Nanobody mutations against a TonB C-terminal domain-containing protein

The target was a TonB C-terminal domain-containing protein from Alcaligenaceae, and the sequence used may represent just one domain of it. The binder was a 113-residue nanobody, numbered sequentially along its chain, like the target, rather than by an antibody scheme. All structures and outcomes here were computed, and none was checked by experiment.

Target sequence: MIKTIATTTLLVAFLGINVAHADTDKNHEQLNQTILECAHAKLHFAYRQDNLKAHYEVLVDDKLQASDAQITHPSGEKAFDQAVIKALKDCPKYPEALRNSRFNGVFKYTR

Starting nanobody: DVQLQASGGGSVQAGGSLRLSCVASQNIVDRARLGWYRQVPGSQRERVALIHDRFESYAGSVEGRFTISRDNAKNSIYLQMNNLKPEDSAVYYCRASDRGSYWGQGTQVTVSS

Structure prediction before any mutation:
Amino acid sequence: MIKTIATTTLLVAFLGINVAHADTDKNHEQLNQTILECAHAKLHFAYRQDNLKAHYEVLVDDKLQASDAQITHPSGEKAFDQAVIKALKDCPKYPEALRNSRFNGVFKYTR
Amino acid sequence: DVQLQASGGGSVQAGGSLRLSCVASQNIVDRARLGWYRQVPGSQRERVALIHDRFESYAGSVEGRFTISRDNAKNSIYLQMNNLKPEDSAVYYCRASDRGSYWGQGTQVTVSS
Repeated sequence: MIKTIATTTLLVAFLGINVAHADTDKNHEQLNQTILECAHAKLHFAYRQDNLKAHYEVLVDDKLQASDAQITHPSGEKAFDQAVIKALKDCPKYPEALRNSRFNGVFKYTR
Repeated sequence: DVQLQASGGGSVQAGGSLRLSCVASQNIVDRARLGWYRQVPGSQRERVALIHDRFESYAGSVEGRFTISRDNAKNSIYLQMNNLKPEDSAVYYCRASDRGSYWGQGTQVTVSS
């Protein structure tokens, strides 16, 4: 007990703190890439309508991929709605915190 | 290296409003990917709002109540928080991502019922 827990806990607690800190930082970076960089980067086209707002829902699987992405309230511009769904599905990796979970959100466009 | 200074947190009754501000030390707000995140102790930081180019995105739980904005002239990012709820209580962090990734130090928001 003490030989394993004390030594491993001291190194694991120190390494665990560092690892948990590093994992938290990685999740923030991946969240930024997944939500902002990936999805926003793929929405470069100017649309005819202004003030478009699409509500969406994403199911993230155990590989941190979008296994499903749906528009829950359309913007009124089908091309924008389809671009939002494509962007959410094309993100290469969602944050660890979202593994096997569902999240929702809104994308807005102002010309 | 870019430094972000967040402010505007505080205590407020449920239904109240707060405006968070984040000032960047360099002129990056017009091109960077910008965001506000929040964290409750024991949990990971979660996205609240993002803005880049002509696009904004929000967590579903804050949509219609929170608004992200920026002022390029003041190198500042804002989060207007209306109709606050106790579940909005957290430390709020601003973020800017350009060629690097930068975080503010956080500002505490406490909403009492």

The site combined a helical face of the target, including Leu36, Glu37 and His40, with a strand running from Phe103 to Tyr109 and the loop residues Thr110 and Arg111. The nanobody's CDR2 lay along the strand, while CDR1 and CDR3 approached the helix. Each trial was compared with the baseline, meaning the best design so far, which at first was the starting nanobody.

Trial 1 was Phe55Ser in CDR2. The binder's phenylalanine had packed against target Leu43, Phe80 and Tyr109. Predicted affinity was much lower, and the mutation was dropped. No reliable pose emerged, so new contacts could not be assigned. A small polar serine would probably leave this hydrophobic patch unfilled.

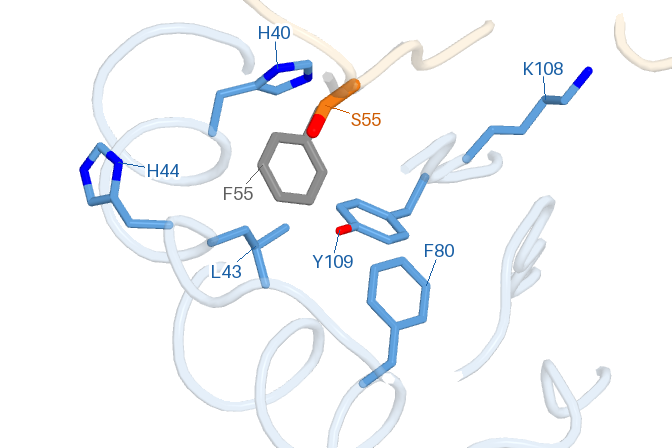
Phe55Ser laid onto the baseline pose near target Leu43, Phe80 and Tyr109, with the old side chain gray, the new one orange and target residues blue. These views use one predicted model apiece and draw its polar contacts as dashes; the text goes by what most predictions agree on, which may be fewer bonds.

Trial 2, Phe55Tyr, added a hydroxyl to the ring that sat against the same target residues. This was predicted to be harmful, though less so than serine, and was not kept. The binding geometry was uncertain. The ring may have preserved some packing, but a hydroxyl is costly to bury without a hydrogen-bond partner.

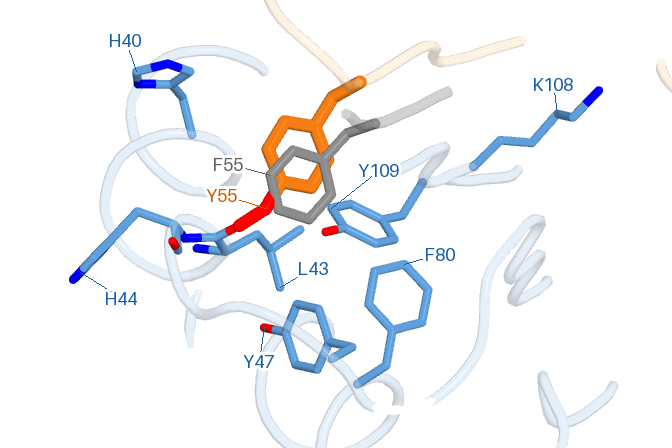
Phe55Tyr with target Leu43, Phe80 and Tyr109.

In trial 3, Ser57Leu replaced a CDR2 serine that hydrogen-bonded to target His40 and touched target Phe107. Predicted affinity fell, so the baseline stayed. The variant could not be placed with confidence. Leucine is bulkier and has no side-chain hydrogen-bonding group, and either property could have been a poor match for this spot between helix and strand.

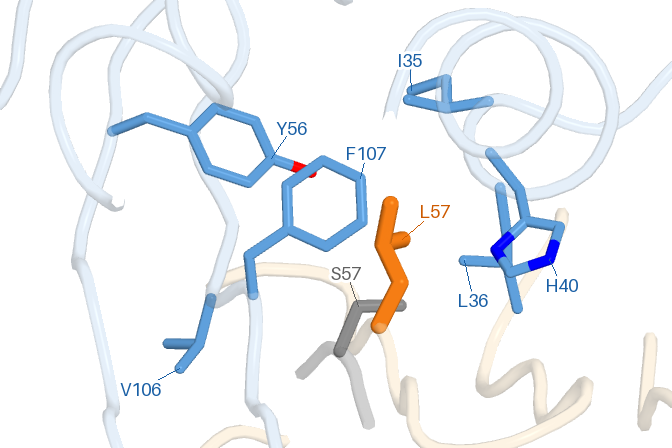
Ser57Leu with target Leu36, His40, Tyr56 and Phe107.

Trial 4 introduced Glu56Pro in CDR2, where the glutamate's backbone hydrogen-bonded to the backbone of target Lys108. The mutation was predicted to be very harmful and was rejected. There was no dependable model of the complex. Proline lacks an amide hydrogen and restricts the main chain, so it probably disrupted the pairing with the target strand.

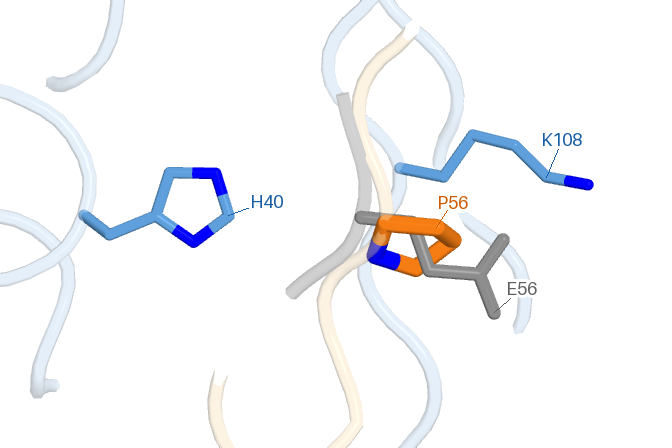
Glu56Pro laid onto the baseline pose near target His40 and Lys108.

Trial 5 was His52Thr, at a CDR2 histidine that only grazed target His40. Predicted affinity was lower, and histidine was retained. The pose was unresolved, and so slight an original contact did not explain the loss. The short, branched threonine may have supported the loop less well than a ring.

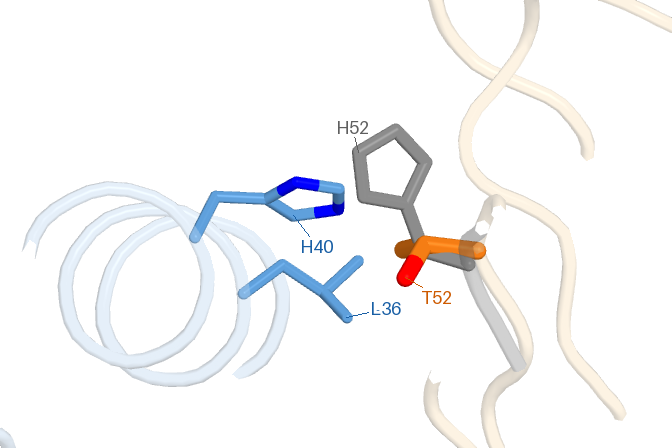
His52Thr with target Leu36 and His40.

Trial 6, Phe55Asn, put a small amide in place of the ring lying against target Leu43, Phe80 and Tyr109. A large drop in predicted affinity ruled it out. No trustworthy pose was obtained. Like serine, asparagine probably offered too little nonpolar surface for those neighbors.

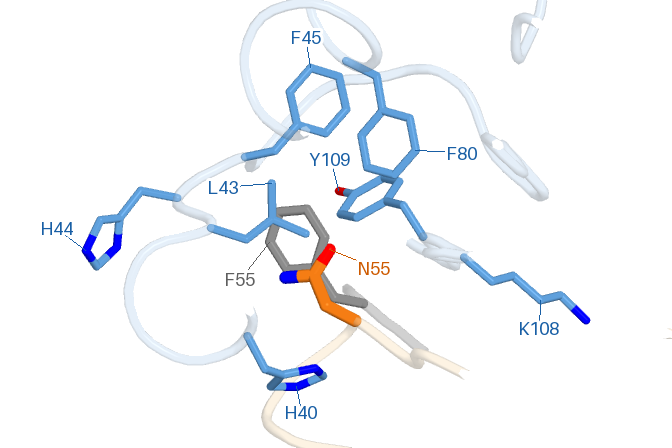
Phe55Asn with target Leu43, Phe80 and Tyr109.

Trial 7, Phe55Glu, placed a negative charge at the same hydrophobic contact. It was predicted to be strongly harmful, leaving the baseline unchanged. The complex was too uncertain to read. Besides losing the ring, the binder would likely have had to strip water from a carboxylate to seat it there.

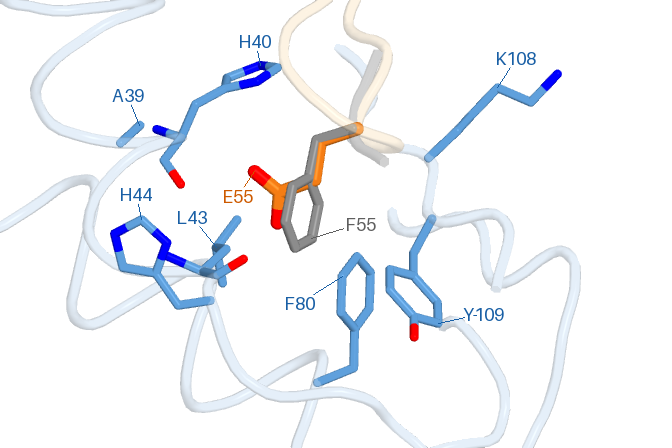
Phe55Glu laid onto the baseline pose near target Leu43, Phe80 and Tyr109.

Trial 8 made the CDR2 mutation Arg54Trp. The arginine had rested against target Tyr109 and Arg111, with a backbone-to-backbone hydrogen bond to target Thr110. Predicted affinity was far lower, and the variant was discarded. It had no convincing pose. A broad, rigid indole may have been unable to follow the path of the flexible arginine at the end of the strand.

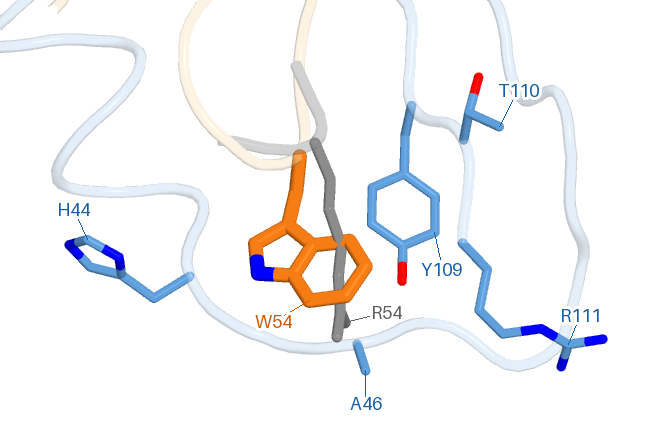
Arg54Trp laid onto the baseline pose near target Tyr109, Thr110 and Arg111.

In trial 9, Phe55Gln exchanged the ring packed on target Leu43, Phe80 and Tyr109 for a longer, flexible amide. The predicted harm was large, and phenylalanine stayed. Again the placement was unreliable. Serine, asparagine, glutamate and glutamine had all fared similarly despite differing in length and charge, which suggested that the missing hydrophobic ring was their common problem.

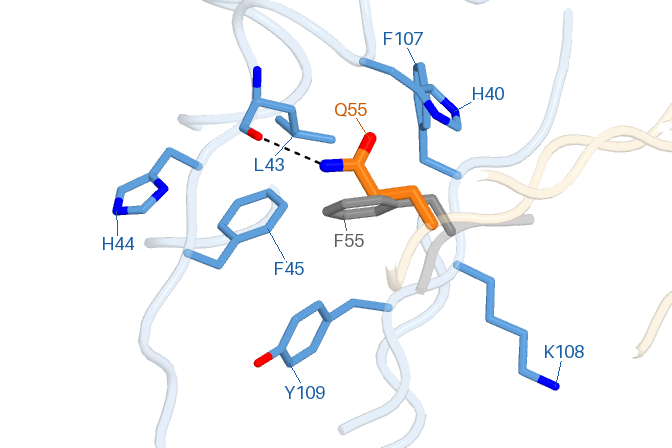
Phe55Gln with target Leu43, Phe107 and Tyr109.

Trial 10 was Tyr58Leu in CDR2. The tyrosine had packed on target Lys108, while its backbone hydrogen-bonded to that of target Val106. This was predicted to be harmless but brought no clear gain, so it was not adopted. The pose shifted and the Lys108 contact disappeared, yet the backbone bond survived. The main chain seemed to matter more here than the ring.

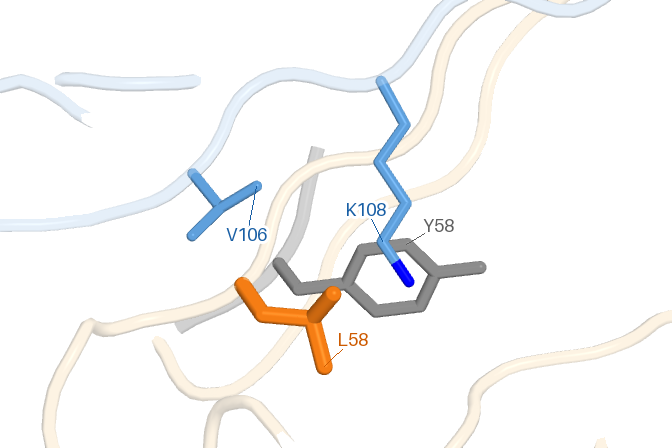
Tyr58Leu with target Val106 and Lys108.

Trial 11, Arg54Tyr, replaced the arginine lying along target Tyr109 and Arg111 and backbone-bonded to Thr110. Predicted affinity dropped sharply, and the baseline held. The model gave no firm pose. An aromatic smaller than tryptophan was thus no remedy, perhaps because it also lacked arginine's flexibility and charge.

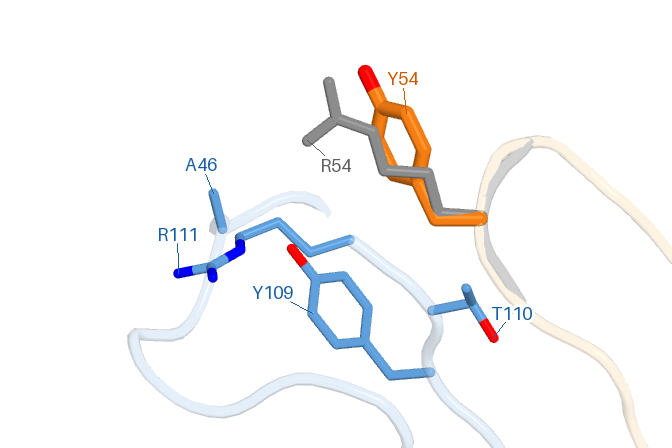
Arg54Tyr laid onto the baseline pose near target Tyr109, Thr110 and Arg111.

Trial 12, Arg54Ile, put a branched aliphatic side chain at that same contact with target Tyr109, Thr110 and Arg111. It too was predicted to be very harmful and was set aside, with no credible pose to inspect. Since aromatic and aliphatic replacements had both fared badly, the position probably relied on arginine's reach or polar tip, although these trials could not separate the two.

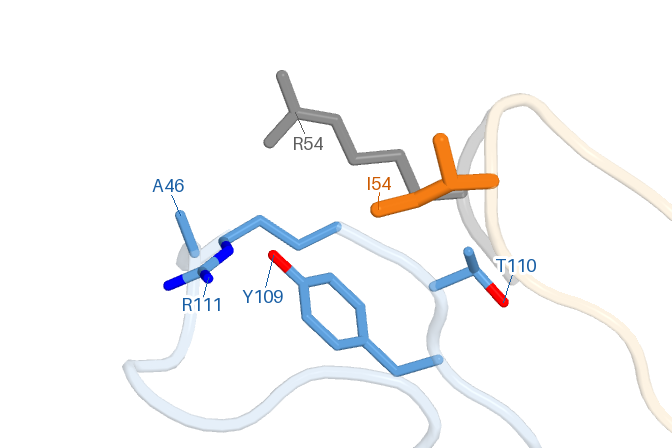
Arg54Ile laid onto the baseline pose near target Tyr109, Thr110 and Arg111.

Trial 13 was His52Phe, at the histidine that lightly brushed target His40. Predicted affinity was essentially unchanged, and the baseline was kept. The phenylalanine packed against His40, but the pose moved, and hydrogen bonds were lost from binder Ser57 to target His40 and from binder Ser97 to target Glu37. The added packing may have offset those losses. Together with the threonine result, this suggested a preference for a ring at position 52.

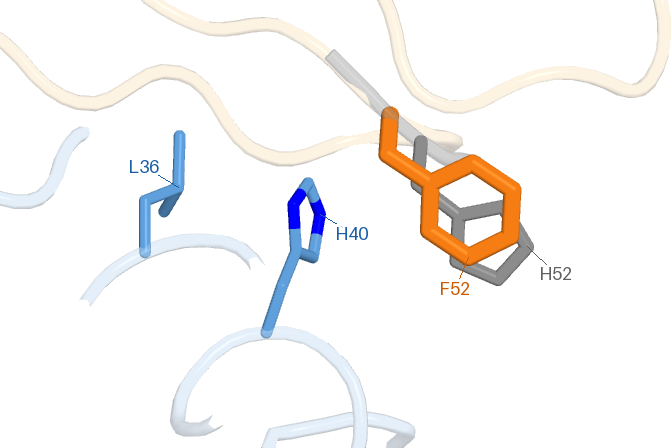
His52Phe with target Leu36 and His40.

Trial 14 made Arg33Tyr in CDR1, where the arginine packed against target Glu37 and formed a salt bridge with it. Predicted affinity was higher, and this variant became the baseline. The tyrosine lay against target Glu37, His40 and Ala41, while the salt bridge and the hydrogen bond from binder Ser97 to Glu37 were gone. Broader packing on the helix probably outweighed these polar contacts, which contribute relatively little when exposed to water.

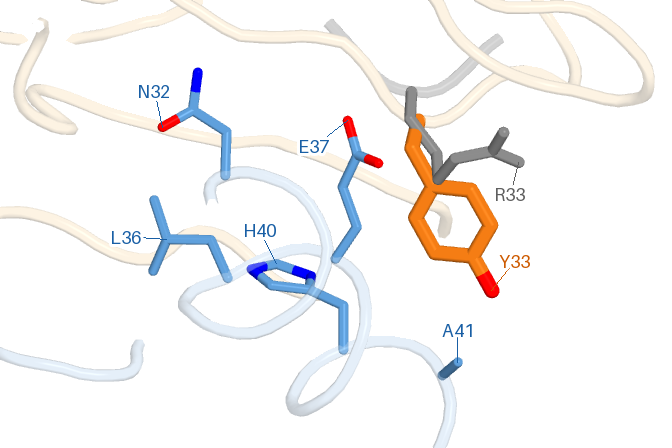
Arg33Tyr with target Leu36, Glu37, His40 and Ala41.

Trial 15 added Arg95Phe in CDR3. Binder Arg95 had originally contacted target Asn32, but in the new baseline it packed on target Glu37 and formed a salt bridge there. The mutation was predicted to be harmful and was not carried forward. The phenylalanine packed on target Gln33 and Leu36, binder Tyr37 gained a contact with target Leu36, and binder Ser101 hydrogen-bonded to target Gln33. These additions apparently did not make up for the arginine. With Arg33 already gone, a positive charge near the helix's glutamates may have been hard to spare.

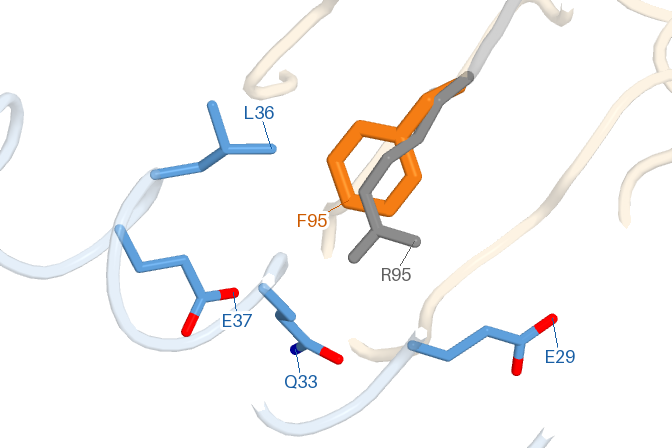
Arg95Phe with target Glu29, Gln33, Leu36 and Glu37.

Trial 16 introduced Ser57Asp into the baseline carrying Tyr33. The serine had hydrogen-bonded to target His40 and packed against His40 and Phe107. This was predicted to be helpful, and the mutation was kept. The aspartate still touched Phe107 but now hydrogen-bonded to target Tyr56, and binder Arg47 gained a hydrogen bond to the backbone of target Asn104. Binder Leu50 lost its packing on target Glu37 and His40, and binder Arg95 no longer packed on Glu37. A short carboxylate is a good acceptor for a tyrosine hydroxyl, and it may have settled the binder against the strands in a way that leucine could not.

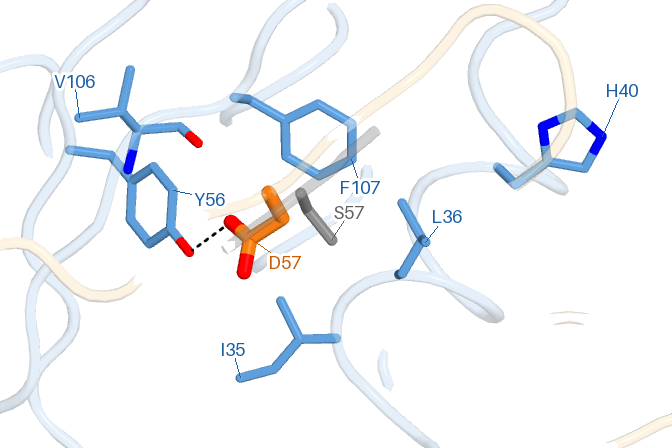
Ser57Asp with target His40, Tyr56 and Phe107.

The best design overall carried Arg33Tyr and Ser57Asp. Its predicted affinity was much higher than that of the starting nanobody, and its interface was modelled with confidence.

Final nanobody: DVQLQASGGGSVQAGGSLRLSCVASQNIVDRAYLGWYRQVPGSQRERVALIHDRFEDYAGSVEGRFTISRDNAKNSIYLQMNNLKPEDSAVYYCRASDRGSYWGQGTQVTVSS

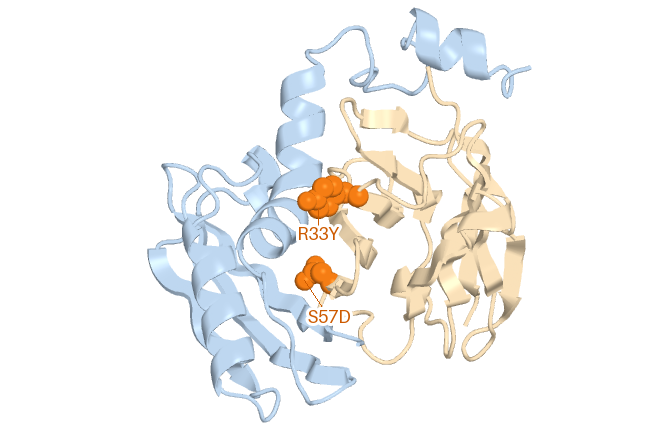
The whole final complex, with the target pale blue, the binder pale orange and the side chains that differ from the start as orange spheres.

The predictions favored an interface built on CDR2, with the backbones of binder residues 54, 56, 58 and 60 paired to target Thr110, Lys108, Val106 and Asn104. Binder position 55 called for phenylalanine, which in the final model packed among target His40, Leu43, Phe80, Phe107 and Tyr109. Position 54 did best as arginine, and position 57 as a short polar residue, particularly aspartate reaching target Tyr56. Position 52 accepted histidine or phenylalanine, and position 58 tolerated leucine. Against the helix, the predictions preferred tyrosine at binder position 33, over target Leu36, Glu37 and His40, and arginine at 95, which ended up in a salt bridge with target Glu29. The framework contacts of binder Arg47 with target Tyr56 and binder Glu63 with target Lys53 persisted but were not tested. The changes to avoid in the binder were polar groups at 55, even tyrosine's hydroxyl, along with hydrophobic replacements at 54, proline at 56, leucine at 57, threonine at 52 and phenylalanine at 95.